A glutamate on a strand near the N terminus is the most distinctive feature of this site, a charged side chain flanked in sequence by two isoleucines. It belongs to a gamma-butyrobetaine hydroxylase-like N-terminal domain-containing protein from the Bacteroidota/Chlorobiota group, and the binder is an antibody Fv. Every structure and outcome here is computed; none is measured.

The target: MEPIEITKIDGDKLKITWLDGFVSVISLKDLRDNCPCASCQGEQVGFKKFEPLKLDVIKPGTYEIDSIEPVGNYAIQIIWKDGHDTGIYSFEYLRQVMEKFGTKI

The starting design: VH: QVQLVQSGAEVKKPGASVKVSCKASGYTFTSYVINWVRQATGQGLEWMGWIDAKTGRTGYAQKFQGRVTMTRNTSISTAYMELSSLRSEDTAVYYCARPRTYFNIHSMPYWGQGTTVTVSS VL: QSVLTQPPSVSAAPGQKVTISCSGSSSNIGVFTVSWYQQLPGTAPKLLIYDDNERPSGIPDRFSGSKSGTSATLGITGLQTGDEADYYCGTLEVGETRSVVFGGGTKLTVL

This is the structural model for those sequences.
Amino acid sequence: MEPIEITKIDGDKLKITWLDGFVSVISLKDLRDNCPCASCQGEQVGFKKFEPLKLDVIKPGTYEIDSIEPVGNYAIQIIWKDGHDTGIYSFEYLRQVMEKFGTKI
Amino acid sequence: QVQLVQSGAEVKKPGASVKVSCKASGYTFTSYVINWVRQATGQGLEWMGWIDAKTGRTGYAQKFQGRVTMTRNTSISTAYMELSSLRSEDTAVYYCARPRTYFNIHSMPYWGQGTTVTVSS
Amino acid sequence: QSVLTQPPSVSAAPGQKVTISCSGSSSNIGVFTVSWYQQLPGTAPKLLIYDDNERPSGIPDRFSGSKSGTSATLGITGLQTGDEADYYCGTLEVGETRSVVFGGGTKLTVL
């Protein structure tokens, strides 16, 4: 199963349409917060829900996409404007994120 | 800056094959697909297929499945479309086109100049 | 034999408005965005609208696009003689691989 249309909408959301006709819209924040890379997964797992980070400064561009690049025929790489580029979203994982955190249309 | 330059016009007899080239410049060739679209005189646009410049994967319109072969040579940033078993109905202008993004392949701001292929006896 | 249906021709006077329709189905326009192309005589198509209603750089705002259900519409206001061209809609089709489909084209005459 693969994404075949990816469209930015409203400046802060991504609509992804899949080869089977599934359509879902996700906020860029939710997409970034589910980045599968080792440092993001460790940070997400290491953060307790009720333990606020100190004055954690969100870099400009943390929730803004610079580019989306294909990786072979099985994944995308999302390059964020804050310089984060290590997230490789397999199509399988991306679909799970879109089903769980996106709004189906 | 992005430029697609196609090979020159071809005249062919029925039953022959034609291979059209499309040389890309001004962008990272392996980051996009190349679409092939044809247009017979006085007719509409007809999508033929795409090739992923990086992997060589293709997707062909059902009408051309079995007659069309799309290839590329990444070292010279060139895509090719070969159509075999030519008929007079294949007389058309053949275009290569690059989409705006890797995924949304139907949004094509960059087109080659077109290659006229004439099939006549 | 076009998957997407467009009127074969439309016409209007300079300065007026025209709309061009593109009718599809739930397996194409109903799930995917629509692109519009202008083709002047003897030239390659030029992308006019993408993502249903977005204009590439250099396309004036008198060209607009919209989509409702399984139909899309190209609007052109302030018609000029230079707008006389063929216009095509294009989208994707649900299937086993990515597939592009076009409308049959609409010839715009500016009288």
């Amino acid at each position: 199963m693969e994404p075949i249309e990816i469209t930015k909408i409203d400046g802060d959301k991504l609509k992804i349409t899949w080869l089977d006709g599934f359509v879902s819209v996700i906020s860029l924040k939710d997409l970034r917060d589910n980045c599968p890379c080792a440092s993001c997964q460790g940070e997400q797992v290491g953060f307790k829900k009720f333990e606020p980070l100190k004055l954690d400064v969100i870099k400009p561009g943390t929730y803004e996409i610079d580019s989306i690049e294909p990786v072979g025929n099985y994944a995308i790489q999302i390059i964020w404007k804050d310089g984060h580029d290590t997230g490789i979203y397999s199509f399988e994982y991306l679909r799970q994120v879109m089903e769980k955190f996106g709004t189906k249309i | 800056q992005v430029q697609l330059v196609q090979s020159g016009a071809e005249v062919k007899k029925p039953g022959a094959s034609v291979k059209v080239s499309c040389k890309a410049s001004g962008y990272t060739f392996t980051s996009y697909v190349i679409n092939w679209v044809r247009q017979a005189t006085g007719q509409g646009l007809e999508w033929m297929g795409w090739i992923d410049a990086k992997t060589g994967r293709t997707g062909y319109a059902q009408k051309f499945q079995g007659r069309v072969t799309m290839t590329r040579n990444t070292s010279i940033s060139t895509a090719y479309m070969e159509l075999s078993s030519l008929r007079s109905e294949d007389t058309a202008v053949y275009y290569c086109a690059r989409p705006r993004t890797y995924f949304n392949i139907h949004s094509m701001p960059y087109w080659g100049q077109g290659t006229t292929v004439t099939v006549s006896s | 034999q076009s998957v997407l249906t467009q009127p074969p021709s439309v016409s209007a006077a300079p300065g007026q408005k025209v709309t061009i329709s593109c009718s599809g189905s739930s397996s194409n326009i109903g799930v995917f965005t629509v692109s519009w192309y202008q083709q002047l005589p003897g030239t390659a198509p030029k992308l006019l609208i993408y993502d249903d209603n977005e204009r590439p750089s250099g396309i004036p705002d008198r060209f607009s696009g919209s989509k409702s259900g399984t139909s899309a519409t190209l609007g052109i206001t302030g018609l000029q003689t230079g707008d006389e061209a063929d216009y095509y809609c294009g989208t994707l089709e649900v299937g086993e691989t990515r597939s592009v489909v076009f409308g049959g084209g609409t010839k715009l005459t500016v009288l």

Numbering runs sequentially along each chain, without an antibody scheme. At the start, the glutamate, Glu5, accepts hydrogen bonds from heavy-chain His106 and light-chain Thr33. Heavy-chain Phe103 lies against the target's Pro3, Ile6 and Ile76.

The first mutant swaps light-chain threonine 33 to arginine and arginine 98 to alanine, and computed binding goes down sharply. Thr33, in CDR-L1, holds Glu5, while Arg98, in CDR-L3, rests on target Ile4. No reliable complex emerges, and the two swaps cannot be separated. The starting design remains the running best.

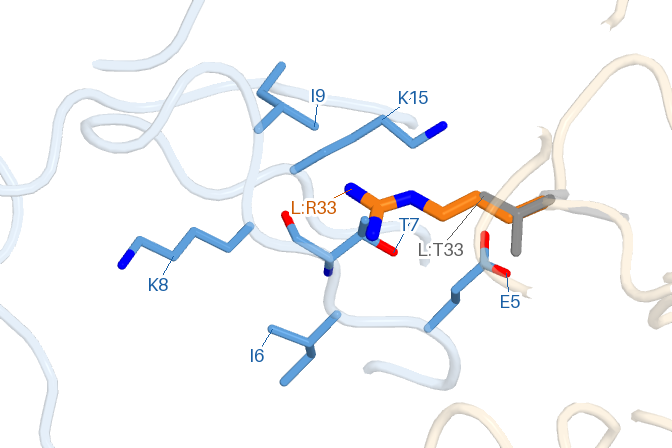
Light-chain threonine 33 to arginine, overlaid on the earlier pose near Glu5 and Lys15, with the old side chain gray, the new one orange and target residues blue. In every panel, a dashed line is a polar contact in that particular model; only those that persist from model to model count as bonds in the text.

Heavy-chain arginine 57 to tyrosine, in CDR-H2, ranks about the same and is not kept. A salt bridge with target Glu2 gives way to packing against Asn73. Elsewhere, heavy-chain Phe103 gains packing and Asn104 loses a hydrogen bond, so the changes may offset each other.

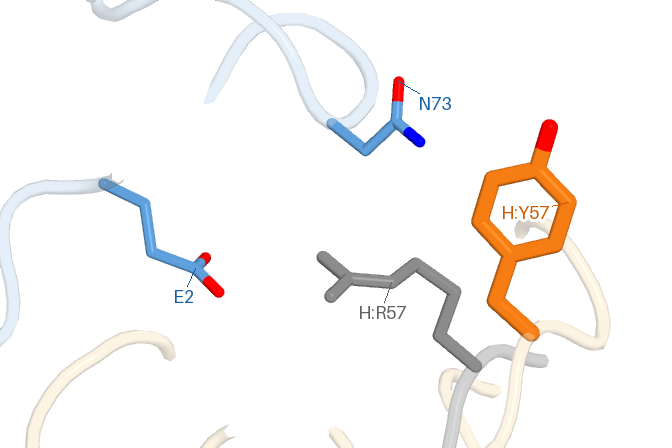
Heavy-chain arginine 57 to tyrosine, with target Glu2 and Asn73.

With heavy-chain histidine 106 to arginine and light-chain aspartate 51 to serine, the modelled interaction gets much weaker. The swaps replace a CDR-H3 partner of Glu5 and a CDR-L2 contact with target Thr7. Arginine suits glutamate in charge but may be too long here, although the pose is too uncertain to blame either swap.

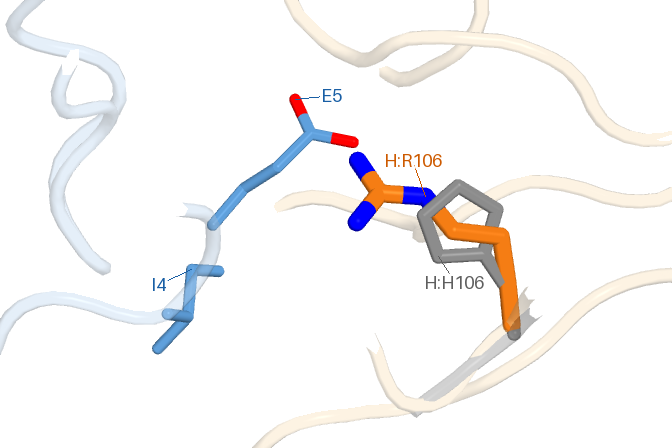
Heavy-chain histidine 106 to arginine, overlaid on the earlier pose beside target Ile4 and Glu5.

Heavy-chain asparagine 104 to leucine ranks lower. This CDR-H3 asparagine hydrogen-bonds to target Thr7 and the Ile6 backbone, whereas leucine only leans on Ile4 and Glu5. The Glu2 salt bridge and the bond from heavy-chain His106 also go, suggesting that a small polar side chain helps seat the loop.

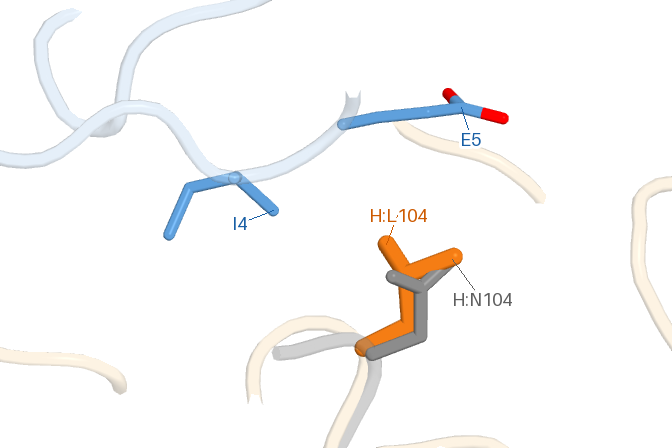
Heavy-chain asparagine 104 to leucine near target Ile4 and Glu5, with the old binder overlaid on the new pose.

Swapping light-chain threonine 33 to serine and glycine 95 to serine leaves computed binding about level, and neither is retained. Ser33 loses threonine's packing but keeps the hydroxyl and the hydrogen bonds to Glu5. Position 95, in CDR-L3, just grazes target Leu19 either way.

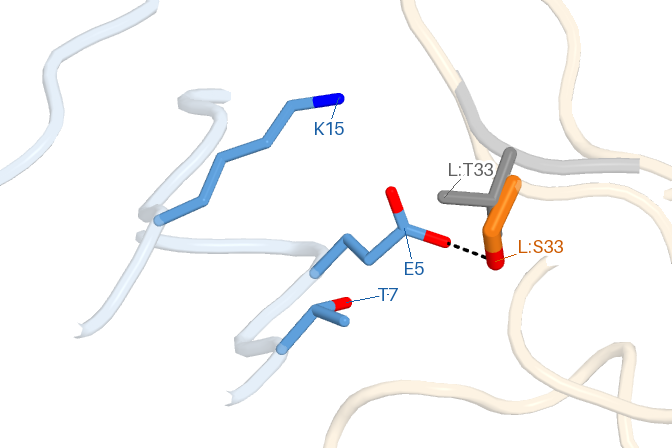
Light-chain threonine 33 to serine, with target Glu5, Thr7 and Lys15.

A mutant pairing heavy-chain arginine 57 to lysine with asparagine 104 to phenylalanine is expected to be a far weaker binder. Lysine preserves the charge that meets Glu2, but phenylalanine cannot reproduce asparagine's side-chain hydrogen bonds. That makes position 104 the likelier cause, though there is no dependable pose to check.

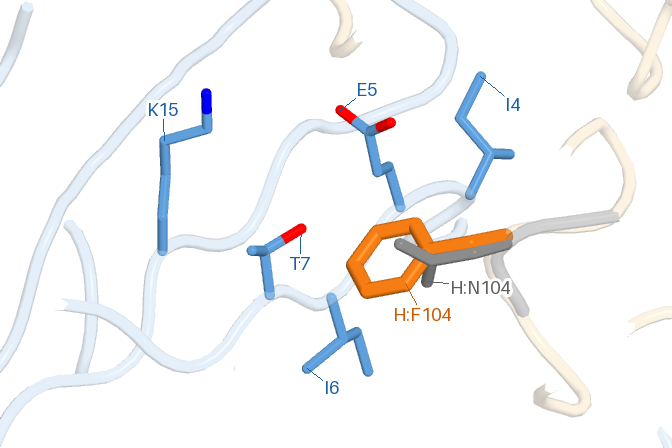
Heavy-chain asparagine 104 to phenylalanine, overlaid on the earlier pose along target Glu5, Ile6 and Thr7.

Heavy-chain phenylalanine 103 to arginine sends computed binding steeply down. The CDR-H3 ring covers Pro3, Ile6 and Ile76, and with arginine the antibody cannot be placed with confidence. A charged group is presumably a poor substitute on so hydrophobic a patch.

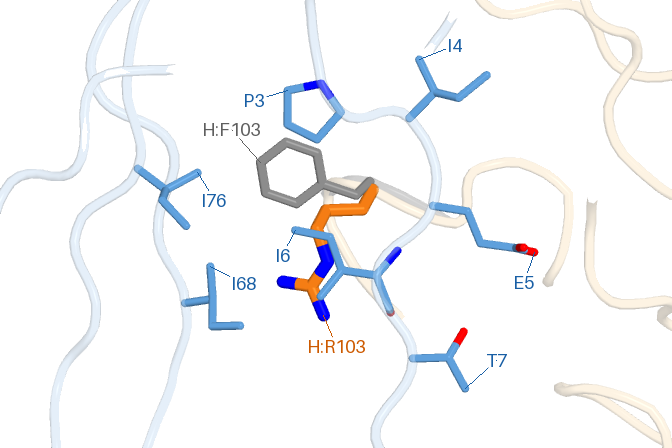
Heavy-chain phenylalanine 103 to arginine, overlaid on the earlier pose among target Pro3, Ile6 and Ile76.

Light-chain threonine 97 to isoleucine makes no real difference to the ranking and is set aside. Both residues merely brush target Leu19 from CDR-L3, so the added hydrophobic surface probably has little to bury itself against.

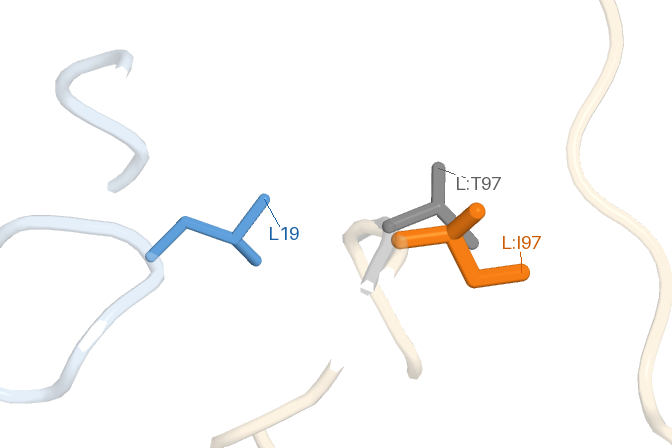
Light-chain threonine 97 to isoleucine, beside target Leu19.

Heavy-chain arginine 57 to glutamine with light-chain arginine 98 to aspartate ranks far lower. The arginines contact Glu2 and Ile4 respectively, and their replacements yield no trustworthy complex. Losing positive charge and adding a carboxylate could be unfavorable beside the target's glutamates. Since position 57 tolerates tyrosine, suspicion leans toward position 98.

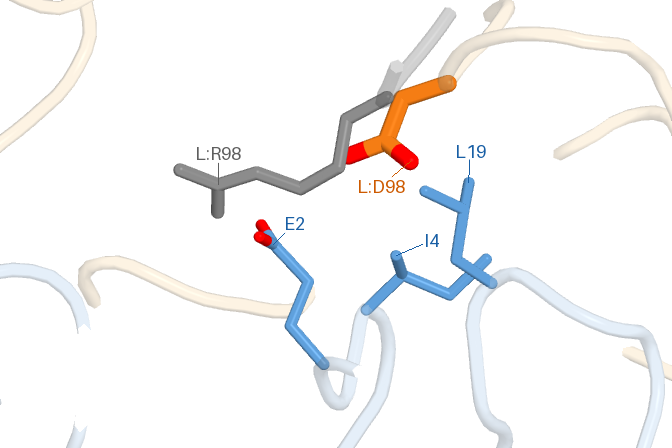
Light-chain arginine 98 to aspartate, with target Glu2, Ile4 and Leu19.

After swapping heavy-chain phenylalanine 103 to leucine and light-chain valine 31 to serine, the modelled interaction is much weaker. Both swaps trim nonpolar surface, one at the Ile6 patch and the other where CDR-L1 meets target Val23. Lost packing is plausible, but the new contacts cannot be read reliably.

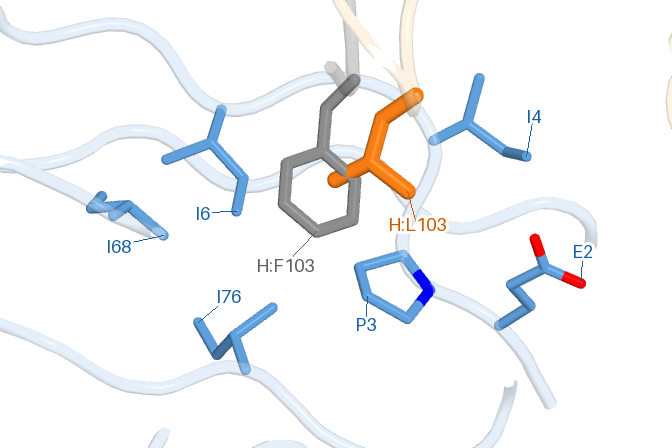
Heavy-chain phenylalanine 103 to leucine, with target Pro3, Ile6, Ile68 and Ile76.

Light-chain phenylalanine 32 to asparagine with threonine 33 to leucine ranks higher and becomes the running best. Asn32 only skims Ile4, Glu5 and Thr17, the target surface that the ring covered. Leu33 gives up the side-chain hydrogen bond to Glu5, keeps the backbone one and reaches Thr7. Light-chain Val31 gains a backbone hydrogen bond to Thr17, and heavy-chain Phe103 reaches target Phe91. CDR-L1 may be settling closer, though this mutant alone credits neither swap.

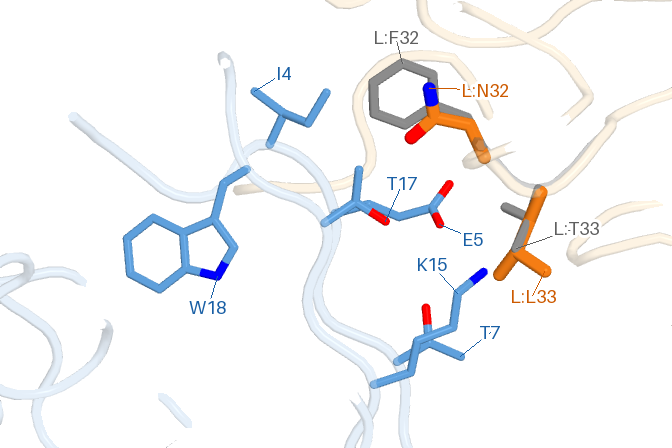
Light-chain phenylalanine 32 to asparagine and threonine 33 to leucine, with target Ile4, Glu5, Thr7 and Thr17.

On that background, light-chain glycine 95 to arginine makes computed binding go down markedly. Gly95 now forms a main-chain hydrogen bond with the backbone of target Leu19, and the mutant has no convincing docked arrangement. Serine was tolerated before this bond formed, so arginine's bulk or a closer-fitting loop may be responsible.

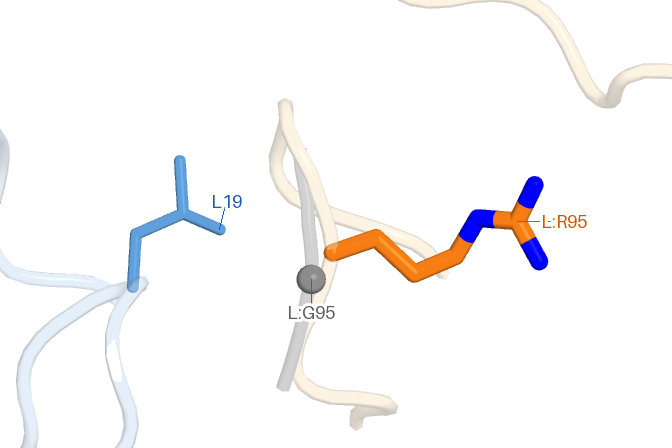
Light-chain glycine 95 to arginine, beside target Leu19.

Combining heavy-chain phenylalanine 103 to alanine with light-chain glycine 95 to arginine also ranks far lower. Alanine is unlikely to span the patch the ring occupies, but the pose is unresolved, and the arginine alone suffices for a large fall.

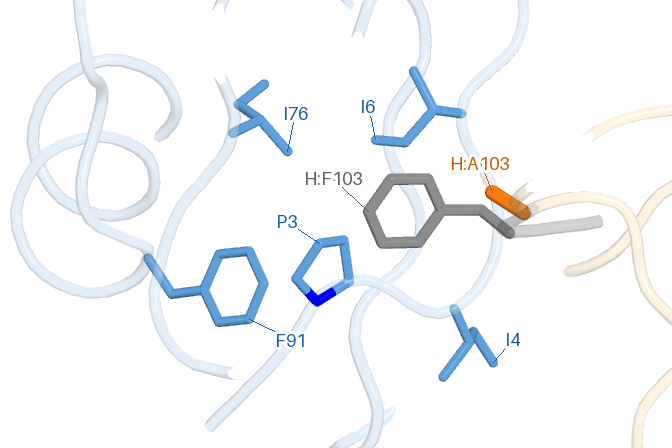
Heavy-chain phenylalanine 103 to alanine, overlaid on the earlier pose among target Pro3, Ile6, Ile76 and Phe91.

With heavy-chain threonine 101 to isoleucine and light-chain leucine 92 to glycine, the modelled interaction gets stronger, and both swaps carry forward. In CDR-H3, Ile101 lightly touches target Ile6, where threonine had no lasting contact. In CDR-L3, Gly92 abandons leucine's contact with Ile4, and heavy-chain His106 also stops packing against Glu5. These contacts do not explain the gain.

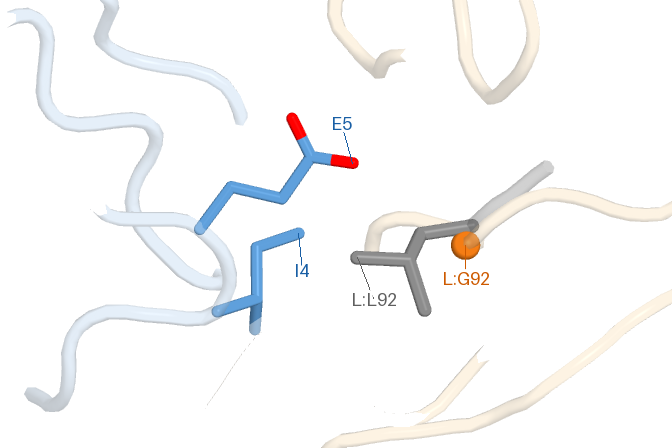
Light-chain leucine 92 to glycine, with target Ile4 and Glu5.

Heavy-chain phenylalanine 103 to leucine, now on its own, is expected to give a much weaker binder. Leucine touches Pro3, Glu5 and Ile6 but misses Ile76 and Phe91, and heavy-chain Asn104 loses its bond to Thr7. Hydrophobicity alone seems insufficient without the ring's reach and shape.

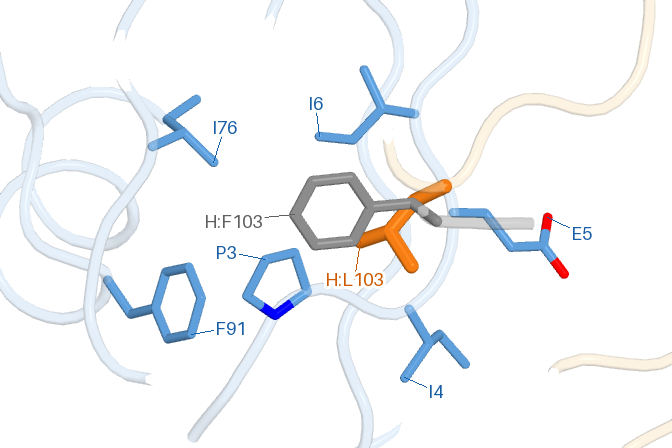
Heavy-chain phenylalanine 103 to leucine, with target Pro3, Ile6, Ile76 and Phe91.

Swapping light-chain leucine 33 to threonine restores the starting residue, and computed binding goes up, giving a new running best. The hydroxyl bonds to Glu5 again. Heavy-chain Phe103 trades Pro3 for target Ile68 and Pro70 and forms a main-chain hydrogen bond with Ile6, while Asn104 loses its bonds to Ile6 and Thr7. This suggests that the earlier CDR-L1 gain owed more to Asn32, although the background has since changed.

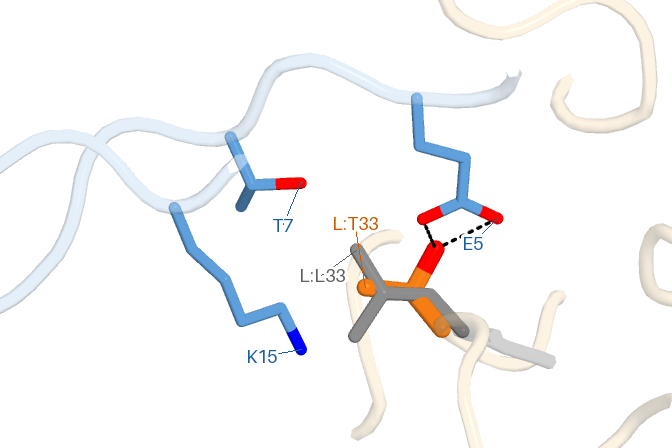
Light-chain leucine 33 to threonine, with target Glu5, Thr7 and Lys15.

Heavy-chain tyrosine 102 to asparagine with asparagine 104 to glutamine ranks lower. Position 102, in CDR-H3, still meets Pro70, and Gln104 stays against Glu5 while adding a hydrogen bond to Thr7. Phe103 even gains packing, so the contacts leave the decline unexplained.

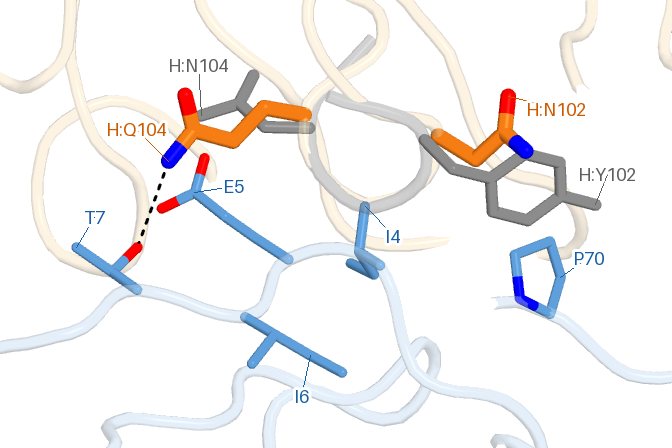
Heavy-chain tyrosine 102 to asparagine and asparagine 104 to glutamine, with target Glu5, Thr7 and Pro70.

Heavy-chain threonine 55 to arginine with light-chain glycine 92 to aspartate leaves the modelled interaction about unchanged, and the running best stands. Arg55 reaches from CDR-H2 to target Gly72, a contact threonine lacks, while Asp92 presses a like charge against Glu5. Heavy-chain Phe103 shifts back toward Pro3, and gains and losses may roughly cancel.

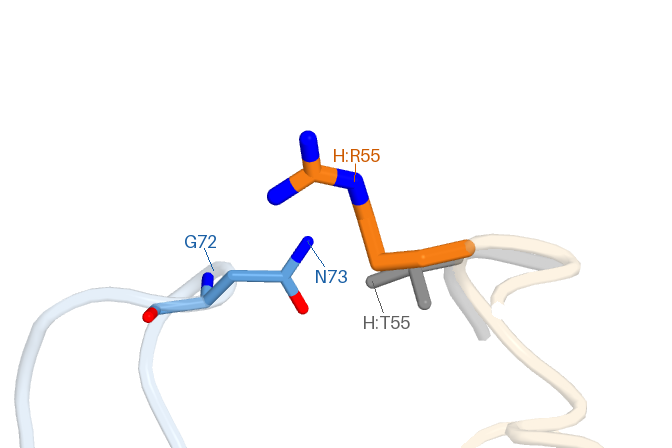
Heavy-chain threonine 55 to arginine, with target Gly72 and Asn73.

The overall best design carries heavy-chain threonine 101 to isoleucine, light-chain phenylalanine 32 to asparagine and light-chain leucine 92 to glycine. It ranks far higher than the start, with a confidently predicted interface.

Its sequence: VH: QVQLVQSGAEVKKPGASVKVSCKASGYTFTSYVINWVRQATGQGLEWMGWIDAKTGRTGYAQKFQGRVTMTRNTSISTAYMELSSLRSEDTAVYYCARPRIYFNIHSMPYWGQGTTVTVSS VL: QSVLTQPPSVSAAPGQKVTISCSGSSSNIGVNTVSWYQQLPGTAPKLLIYDDNERPSGIPDRFSGSKSGTSATLGITGLQTGDEADYYCGTGEVGETRSVVFGGGTKLTVL

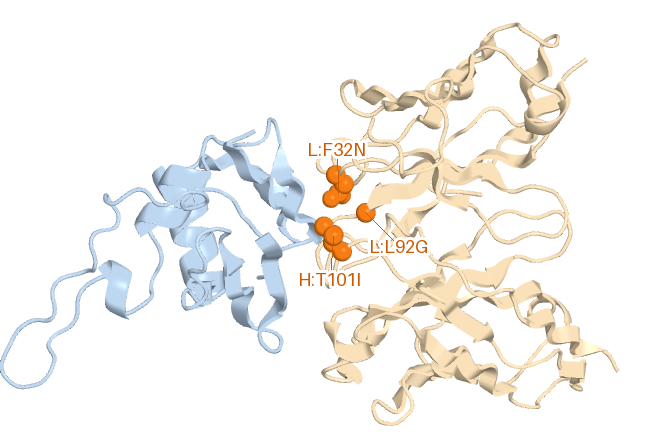
The whole final complex, with the target pale blue, the binder pale orange and side chains that differ from the start as orange spheres.

Against this target, the predictions most clearly favor phenylalanine at heavy-chain 103, filling the hydrophobic patch around Ile6 and Ile76; neither leucine nor arginine substitutes. Beside it they favor a compact asparagine at 104 and, less certainly, a tyrosine at 102 over Pro70. Glu5 is best served by hydrogen-bond donors: heavy-chain His106 and a small hydroxyl side chain at light-chain 33. Smaller residues at light-chain 32 and 92 and isoleucine at heavy-chain 101 accompany the gains, though each comes from a paired swap.

The predictions also favor keeping light-chain Val31 against Thr17 and Val23, Gly95 against the Leu19 backbone, and probably Arg98 over Ile4. Heavy-chain 57 and light-chain 97 allow some latitude. What they disfavor is shrinking or charging the central ring, enlarging heavy-chain 104, and putting arginine at light-chain 95 or, on the evidence of paired swaps only, in place of either donor to Glu5.